Nanobody variants against a YueH-like protein

The binder covers a largely helical surface of a YueH-like protein from Salinicoccus, where acidic side chains lie among small and hydrophobic ones. The structures and binding effects described here are plausible, but all are computed and none is measured.

Target sequence: MLQIQTSINDARMPVFIFPHEERNTYIVSIPDMNFSLEYSRALTEADQAEEIVLHLFNVMDEAACEAVARDITRATSTK

Starting nanobody: QVQLVESGGGSVQPGESLRLSCQASGRPFSVLIMAWYRQAPGKQRELVARISRNGDIKYGDSAWGRFTISRDNTRNTVYLQMTSLNVEDTAVYYCNGKSFIWTGELEVYDYWGRGTQVTVSS

A model of the two together, with the target as the first chain:
């Protein structure tokens, strides 16, 4: 399980990222926003970011969605 | 780069319908997330509808049940079919295209049209 900090509207919040090995997915939780999402690890990084942003739009503004998606994809990428 | 051109706006009476179109040029249309936003005078710009590259659709609260977004990748065009229009739908409607690029870091590109006016009045 990964845990990162992200900034939403100048507040720092924990984001929990669970790699679900059996399903080959990530499960992302932002408890402070009552948000969770499961998406495929087989997607490209850009497609993973798109999935994250499209769902985050329900709970935060567009700029915040992109910033949070960037933080998550940075944490899950391998270099 | 991408250019977006909206059309189909105009003046109508309450209860009537309009179909907005947005034609894209530049980047391959098929890689863009397309959306319609609107802004009424004195209000913040709001999402009307979004359609992903794969055709997954999300509607904003104002569009529920009355508007339909669709895309035609062979014509590089996204549409907004608006029905049962009322005075509260009066706004400038903007086409938006968004692409996500991974270069070792996430890069997000937004493209906006100039907007088309929709006016609903009796």
């Amino acid at each position: 399980m990964l845990q990162i900090q992200t900034s939403i509207n100048d507040a720092r919040m924990p984001v929990f990222i669970f790699p679900h090995e059996e399903r080959n997915t990530y499960i992302v939780s932002i408890p402070d926003m009552n948000f969770s999402l499961e998406y495929s690890r087989a997607l490209t990084e850009a497609d993973q970011a798109e999935e994250i942003v499209l769902h985050l739009f329900n709970v935060m503004d567009e700029a915040a969605c992109e910033a949070v998606a960037r933080d998550i994809t940075r944490a899950t990428s391998t270099k | 780069q991408v250019q977006l051109v909206e059309s189909g706006g105009g003046s109508v009476q309450p209860g009537e319908s309009l179909r907005l179109s947005c034609q894209a040029s530049g980047r391959p249309f098929s890689v863009l997330i397309m959306a319609w936003y609107r802004q009424a005078p004195g209000k913040q710009r709001e999402l009307v509808a979004r359609i992903s590259r794969n055709g997954d659709i999300k509607y904003g609260d104002s569009a529920w049940g009355r508007f339909t977004i669709s895309r035609d990748n062979t014509r590089n065009t996204v549409y907004l079919q608006m029905t049962s229009l009322n005075v509260e739908d009066t706004a400038v409607y903007y086409c938006n295209g968004k692409s996500f690029i991974w270069t070792g870091e996430l890069e997000v590109y937004d493209y906006w049209g100039r907007g088309t006016q929709v006016t609903v009045s009796s």

Numbering runs sequentially along each chain, with no antibody scheme. Edited residues always belong to the binder, and their partners to the target. Binder positions 31 and 33 lie in CDR1, 50 to 58 in CDR2, and 98 to 110 in CDR3. Each variant is compared with the template, the best design up to that point.

1. Problem: A variant has threonine in place of Lys58, asparagine in place of Lys98 and histidine in place of Phe100. Lys58 grazes target Leu54 and Asn58, Lys98 forms salt bridges with Glu62 and Glu66, and Phe100 rests on Ala49, Glu50 and Val53. Would it bind better or worse? Solution: Far worse, by prediction, with no reliable bound structure. Losing the positive charge and making the ring more polar could both contribute. The starting design remains the template.

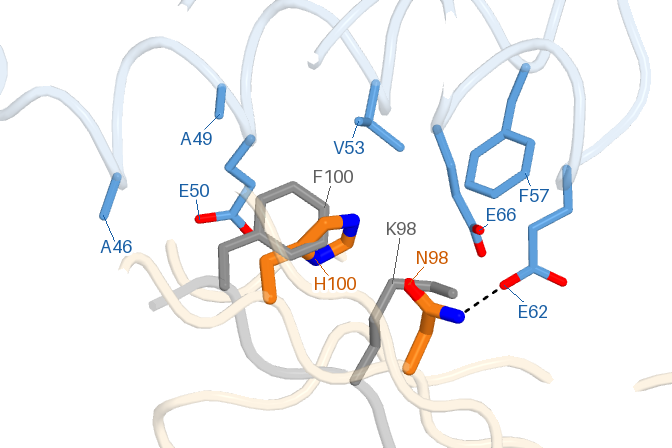
Histidine in place of Phe100 and asparagine in place of Lys98 near target Glu50, Val53, Glu62 and Glu66, with old side chains gray, new ones orange and target residues blue. Each close-up shows one of several predicted models, with close polar atoms joined by dashes; some don't hold up in repeat predictions, and the text doesn't count them.

2. Problem: Asn54 has no lasting partner, and Lys58 only brushes target Leu54 and Asn58. True or false: arginine in place of Asn54 with isoleucine in place of Lys58 would favor binding. Solution: True, as modelled. Arg54 forms a salt bridge with target Glu51, and Ile58 settles against Leu54 and Phe57. Each seems matched to its surroundings, charge to charge and hydrocarbon to hydrocarbon, though their shares cannot be separated. This variant becomes the template.

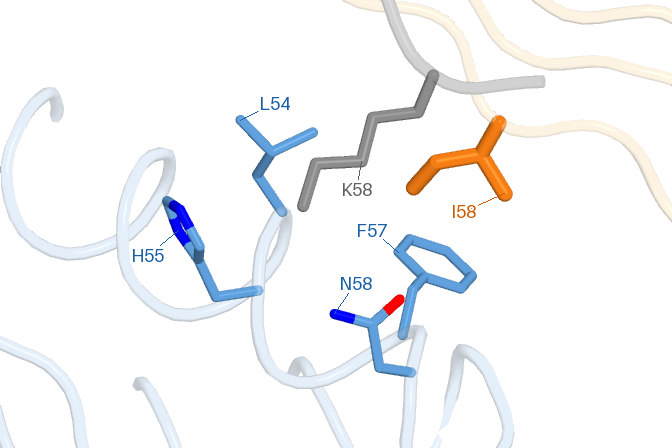
Isoleucine in place of Lys58, with target Leu54, His55, Phe57 and Asn58.

3. Problem: Arg50 lies against target Phe57, and Phe100 against Ala49, Glu50 and Val53. Do glutamine in place of Arg50 and isoleucine in place of Phe100 reduce affinity? Solution: Yes, predicted affinity falls sharply, and the complex cannot be modelled with confidence. Isoleucine keeps the hydrophobic character but may not fill the ring's space, while glutamine gives up charge on an acidic surface. Neither edit is kept.

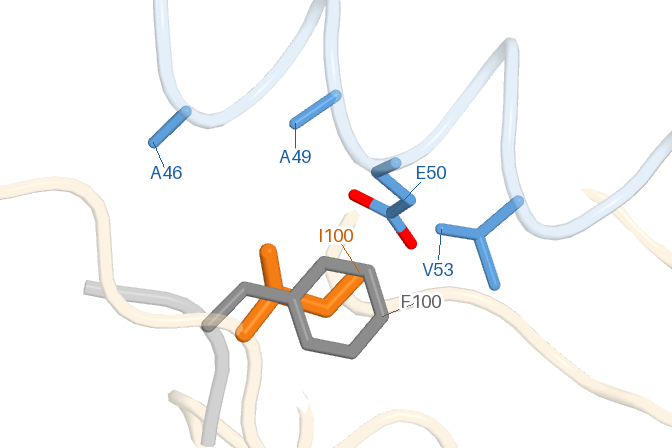
Isoleucine in place of Phe100, with target Ala46, Ala49, Glu50 and Val53.

4. Problem: Arg53 pairs with target Asp47 and Glu50, Ile58 meets Leu54 and Phe57, and Val108 skims Glu66 and Arg70. Does a variant with tyrosine in place of Arg53, methionine in place of Ile58 and threonine in place of Val108 lose affinity? Solution: Yes, a large loss is predicted. No dependable arrangement emerges, so the contacts cannot say which edit is responsible. The template stays.

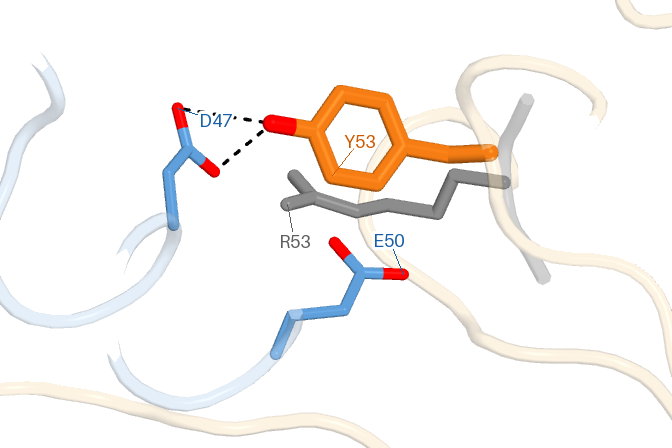
Tyrosine in place of Arg53, with target Asp47 and Glu50.

5. Problem: Arg54 is salt-bridged to target Glu51, and Lys98 to Glu62 and Glu66. With glutamate in place of Arg54 and phenylalanine in place of Lys98, does the binder attach better than before? Solution: No, it is expected to attach much less well, and its placement becomes uncertain. The likely cause is electrostatic, since both positive charges go and an acid arrives where Glu51 would repel it. Both edits are dropped.

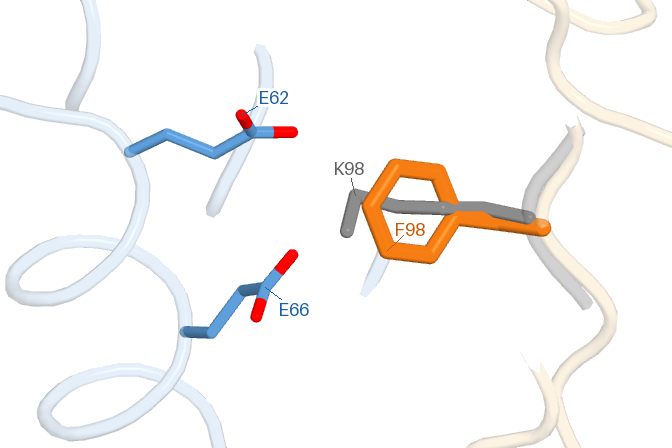
Phenylalanine in place of Lys98 near target Glu62 and Glu66, with the variant laid onto the template's pose.

6. Problem: Ser52 lightly touches target Glu50, Arg53 bridges to Asp47 and Glu50, and Trp102 lies on Glu45, Thr73 and Ser77. Would binding be better or worse with threonine in place of Ser52, threonine in place of Arg53 and phenylalanine in place of Trp102? Solution: Better, the prediction says. Thr52 grazes target Glu50 and Leu54, while Thr53 nestles against Glu50 and hydrogen-bonds to it, including through the backbone. Phe102 keeps the larger ring's partners. Close hydrogen bonding may suit this spot better than a long, flexible salt bridge. All three edits enter the template.

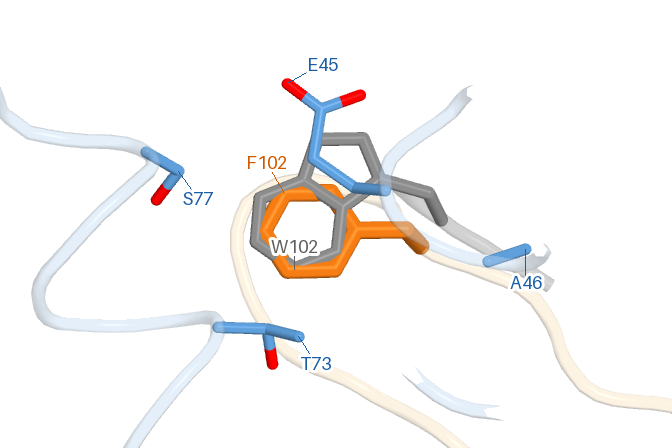
Phenylalanine in place of Trp102, with target Glu45, Ala46, Thr73 and Ser77.

7. Problem: Lys98 pairs with target Glu62 and Glu66, and Phe100 covers Ala49, Glu50 and Val53. True or false: leucine in place of Lys98 with lysine in place of Phe100 would favor binding. Solution: False; it is predicted to disfavor binding strongly, leaving no trustworthy complex. Net charge is unchanged, which suggests that it matters where the charged and hydrophobic groups sit. The template is retained.

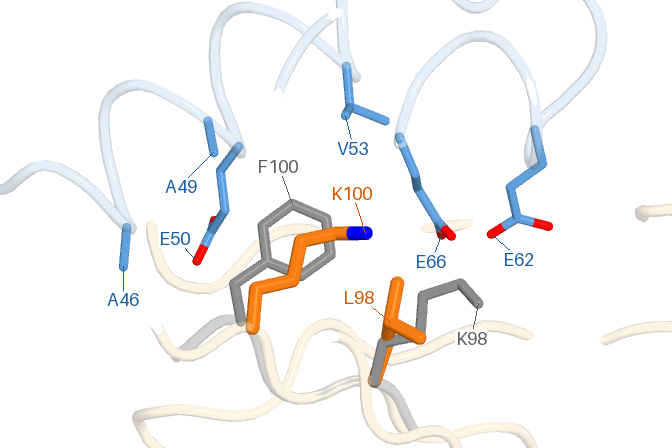
Lysine in place of Phe100 and leucine in place of Lys98 near target Glu50, Val53, Glu62 and Glu66, with the variant laid onto the template's pose.

8. Problem: Lys98 and Phe100 have those same partners, and Gly104 just reaches target Ser77. Do aspartate in place of Lys98, leucine in place of Phe100 and alanine in place of Gly104 reduce affinity? Solution: Yes, computed affinity drops steeply, and no binding mode is convincing. Aspartate would face the target's glutamates with a like charge, and leucine lacks the ring's flat face. Alanine's part is unknown. Nothing carries forward.

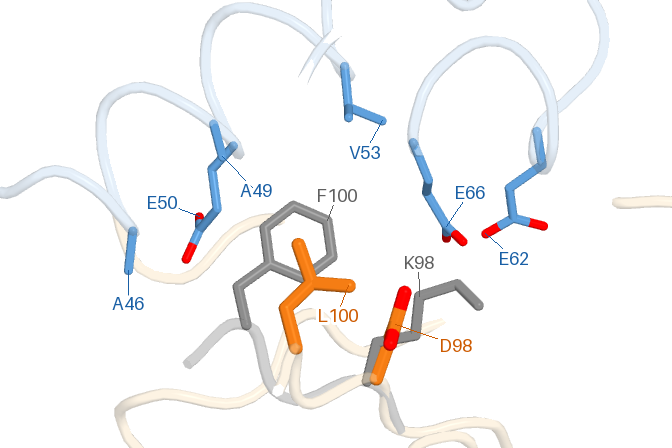
Leucine in place of Phe100 and aspartate in place of Lys98 near target Glu50, Val53, Glu62 and Glu66, with the variant laid onto the template's pose.

9. Problem: Thr53 hydrogen-bonds to target Glu50, Lys98 pairs with Glu62 and Glu66, and Phe102 meets Glu45, Thr73 and Ser77. Does a variant with glutamate in place of Thr53, arginine in place of Lys98 and threonine in place of Phe102 lose affinity? Solution: Yes, heavily by prediction, and its position on the target is unresolved. Arginine preserves the charge, so an acid beside target Glu50 and the missing ring are likelier causes, though arginine is not cleared. The template stands.

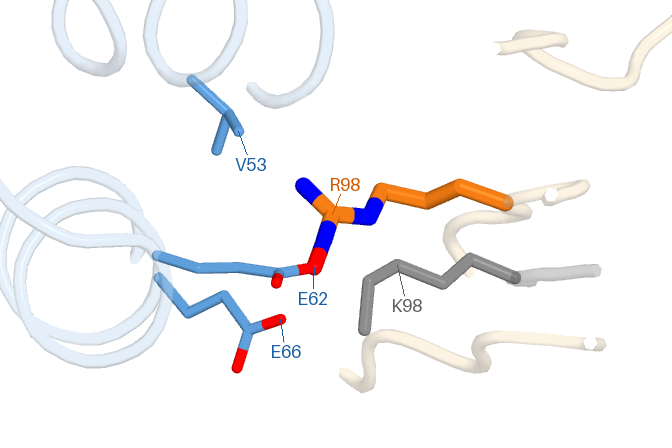
Arginine in place of Lys98, with target Val53, Glu62 and Glu66.

10. Problem: Asp56 touches target Leu54 and sits near the like charge of Glu51, while Val108 leans on Glu66. With glutamine in place of Asp56 and glycine in place of Val108, does the binder attach better? Solution: No, modelled attachment is much weaker. Gln56 gains a hydrogen bond to target Glu51, and Gly108 a backbone one to Glu66, but binder Lys98 loses its salt bridge to Glu62. Glycine may loosen CDR3 at a cost the new bonds cannot repay. The variant is set aside.

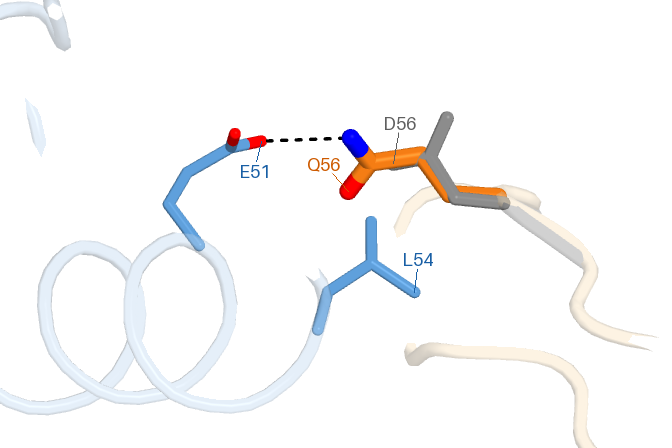
Glutamine in place of Asp56, with target Glu51 and Leu54.

11. Problem: Arg54 pairs with target Glu51, Asp56 lies by Glu51 and Leu54, and Phe100 sits on Ala49, Glu50 and Val53. Would binding be better or worse with asparagine in place of Arg54, glycine in place of Asp56 and tryptophan in place of Phe100? Solution: Much worse, according to the prediction. Asn54 and Gly56 make only glancing contacts. Trp100 hydrogen-bonds to target Glu50 and spreads toward Ala46, Glu66, Ala69 and Arg70, but leaves Val53, and binder Thr53 loses its hold on Glu50. The bulkier ring may disturb the fit, compounding the lost Glu51 salt bridge. The template is unchanged.

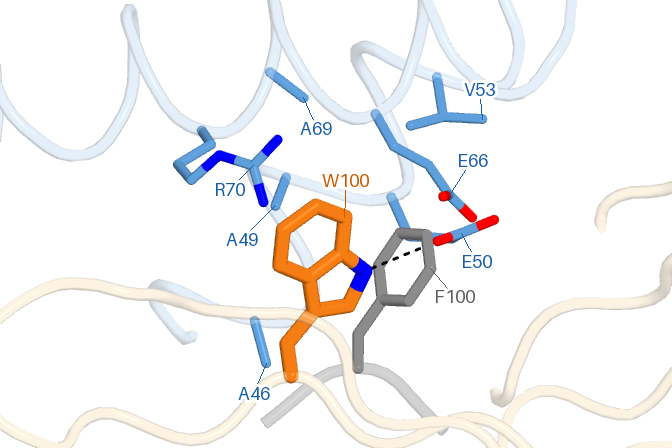
Tryptophan in place of Phe100, with target Ala46, Ala49, Glu50, Val53, Glu66, Ala69 and Arg70.

12. Problem: Val31 has no regular partner, Asp56 neighbors target Glu51 and Leu54, and Val108 touches Glu66. True or false: aspartate in place of Val31, glycine in place of Asp56 and isoleucine in place of Val108 would favor binding. Solution: True, as computed. Asp31 stays clear of the target, Gly56 grazes Leu54, and Ile108 keeps the contact with Glu66. Binder Arg54 now also lies against Asp47. Relief of repulsion near target Glu51 and a fuller side chain at binder position 108 may both help. This variant is the new template.

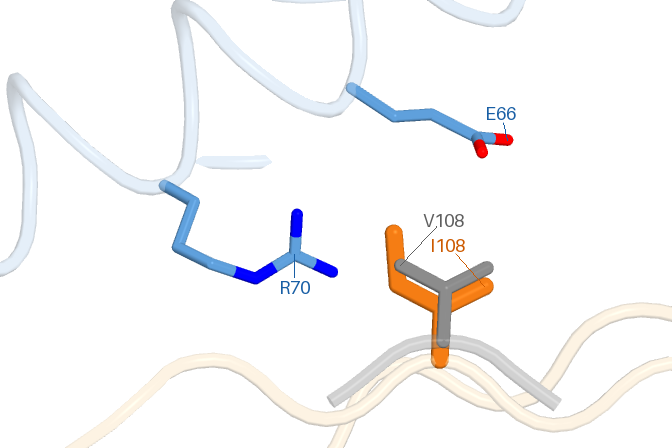
Isoleucine in place of Val108, with target Glu66 and Arg70.

13. Problem: Thr53 bonds to target Glu50, Arg54 touches Leu43 and Asp47 and pairs with Glu51, and Phe102 covers Glu45, Thr73 and Ser77. Do arginine in place of Thr53, asparagine in place of Arg54 and tryptophan in place of Phe102 reduce affinity? Solution: Yes, they reduce predicted affinity. Arg53 recovers its salt bridges to target Asp47 and Glu50, and Trp102 meets the same residues as phenylalanine, but Asn54 loses touch. Arginine appears more useful at position 54, with threonine beside it. These reversions are not adopted.

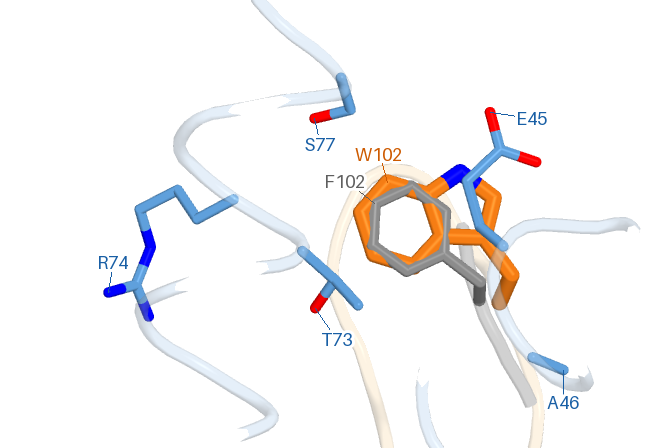
Tryptophan in place of Phe102, with target Glu45, Ala46, Thr73, Arg74 and Ser77.

14. Problem: Ile33 rests against target Glu50, while Thr103 and Glu107 have no consistent partners. Does a variant with serine in place of Ile33, aspartate in place of Thr103 and threonine in place of Glu107 lose affinity? Solution: No, predicted affinity is about the same. Ser33 only brushes target Glu50, and the other new residues stay off the target. Binder Thr52 moves closer to Glu50, perhaps compensating. Without a gain, the template stays.

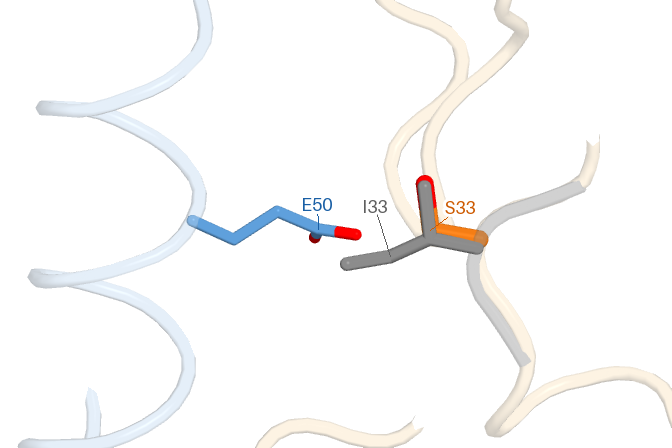
Serine in place of Ile33, with target Glu50.

15. Problem: Ile33 and Thr53 both contact target Glu50, and Phe102 lies on Glu45, Thr73 and Ser77. With threonine in place of Ile33, lysine in place of Thr53 and tyrosine in place of Phe102, does the binder attach better? Solution: No, it is modelled to attach less well. Thr33 hydrogen-bonds to target Glu50, Lys53 pairs with Asp47, and Tyr102 adds a hydrogen bond to Ser77. These gains may not make up for losing Thr53's bonds to Glu50. None of the edits is kept.

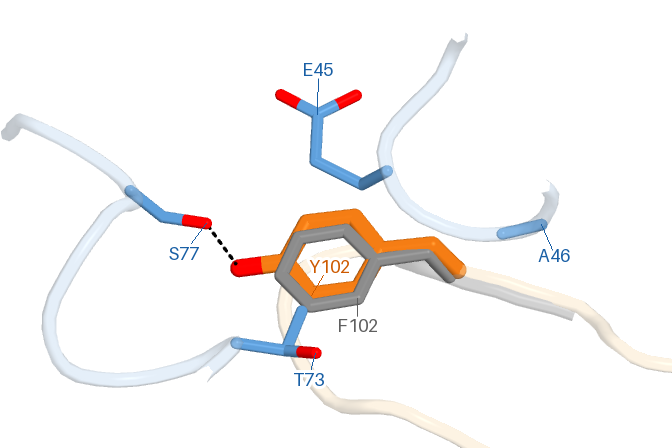
Tyrosine in place of Phe102, with target Glu45, Ala46, Thr73 and Ser77.

16. Problem: Thr53 bonds to target Glu50, Gly56 skims Leu54, and Leu106 sits among Ala49, Ala69 and Arg70, with a backbone hydrogen bond to Arg70. Would binding be better or worse with glycine in place of Thr53, alanine in place of Gly56 and lysine in place of Leu106? Solution: Far worse, by prediction. The binder shifts, none of the new residues holds the target, and binder Lys98 parts from Glu62. Lysine probably suits neither the target's alanines nor its positive Arg70, and glycine lacks threonine's hydroxyl. The template remains.

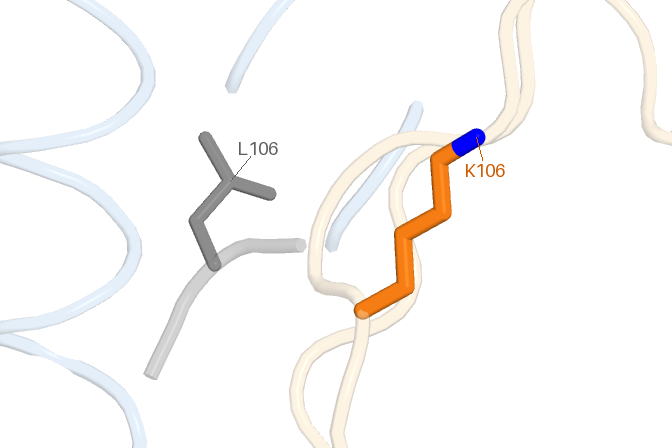
Lysine in place of Leu106, with the template laid onto the variant's pose and no target residues drawn.

The best design overall is variant 12, which carries the edits of variants 2, 6 and 12. It is predicted to bind far better than the start, with a confidently modelled interface.

Final sequence: QVQLVESGGGSVQPGESLRLSCQASGRPFSDLIMAWYRQAPGKQRELVARITTRGGIIYGDSAWGRFTISRDNTRNTVYLQMTSLNVEDTAVYYCNGKSFIFTGELEIYDYWGRGTQVTVSS

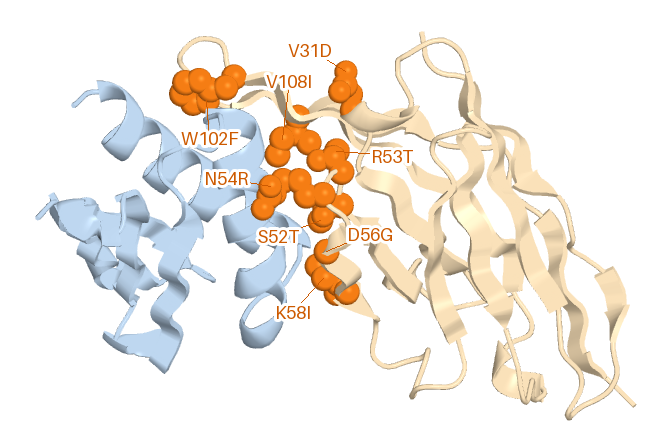
The whole final complex, with the target pale blue, the binder pale orange and side chains that differ from the start as orange spheres.

Because the edits came in groups, lessons about single positions are inferences. The predictions favor positive charge placed at particular acids: binder Arg54 at target Glu51, Lys98 at Glu62 and Glu66, and Arg50 at Glu62. At position 53 they favor threonine hydrogen-bonding to target Glu50 over a long basic side chain. Binder Glu105 supplies the opposite charge for target Arg74.

They also favor hydrophobic side chains of fitting size: binder Ile58 on target Leu54 and Phe57, Phe100 on Ala49, Glu50 and Val53, Phe102 on Glu45, Thr73 and Ser77, Leu106 by Ala49, Ala69 and Arg70, and Ile108 on Glu66. Binder positions 33, 103 and 107 look more tolerant.

Every variant that replaces Lys98 or Phe100 fares far worse in prediction, so both are best kept. The predictions also argue against acids facing the target's acids, glycine at position 108, lysine at position 106, and new polar contacts bought at the expense of an existing close fit.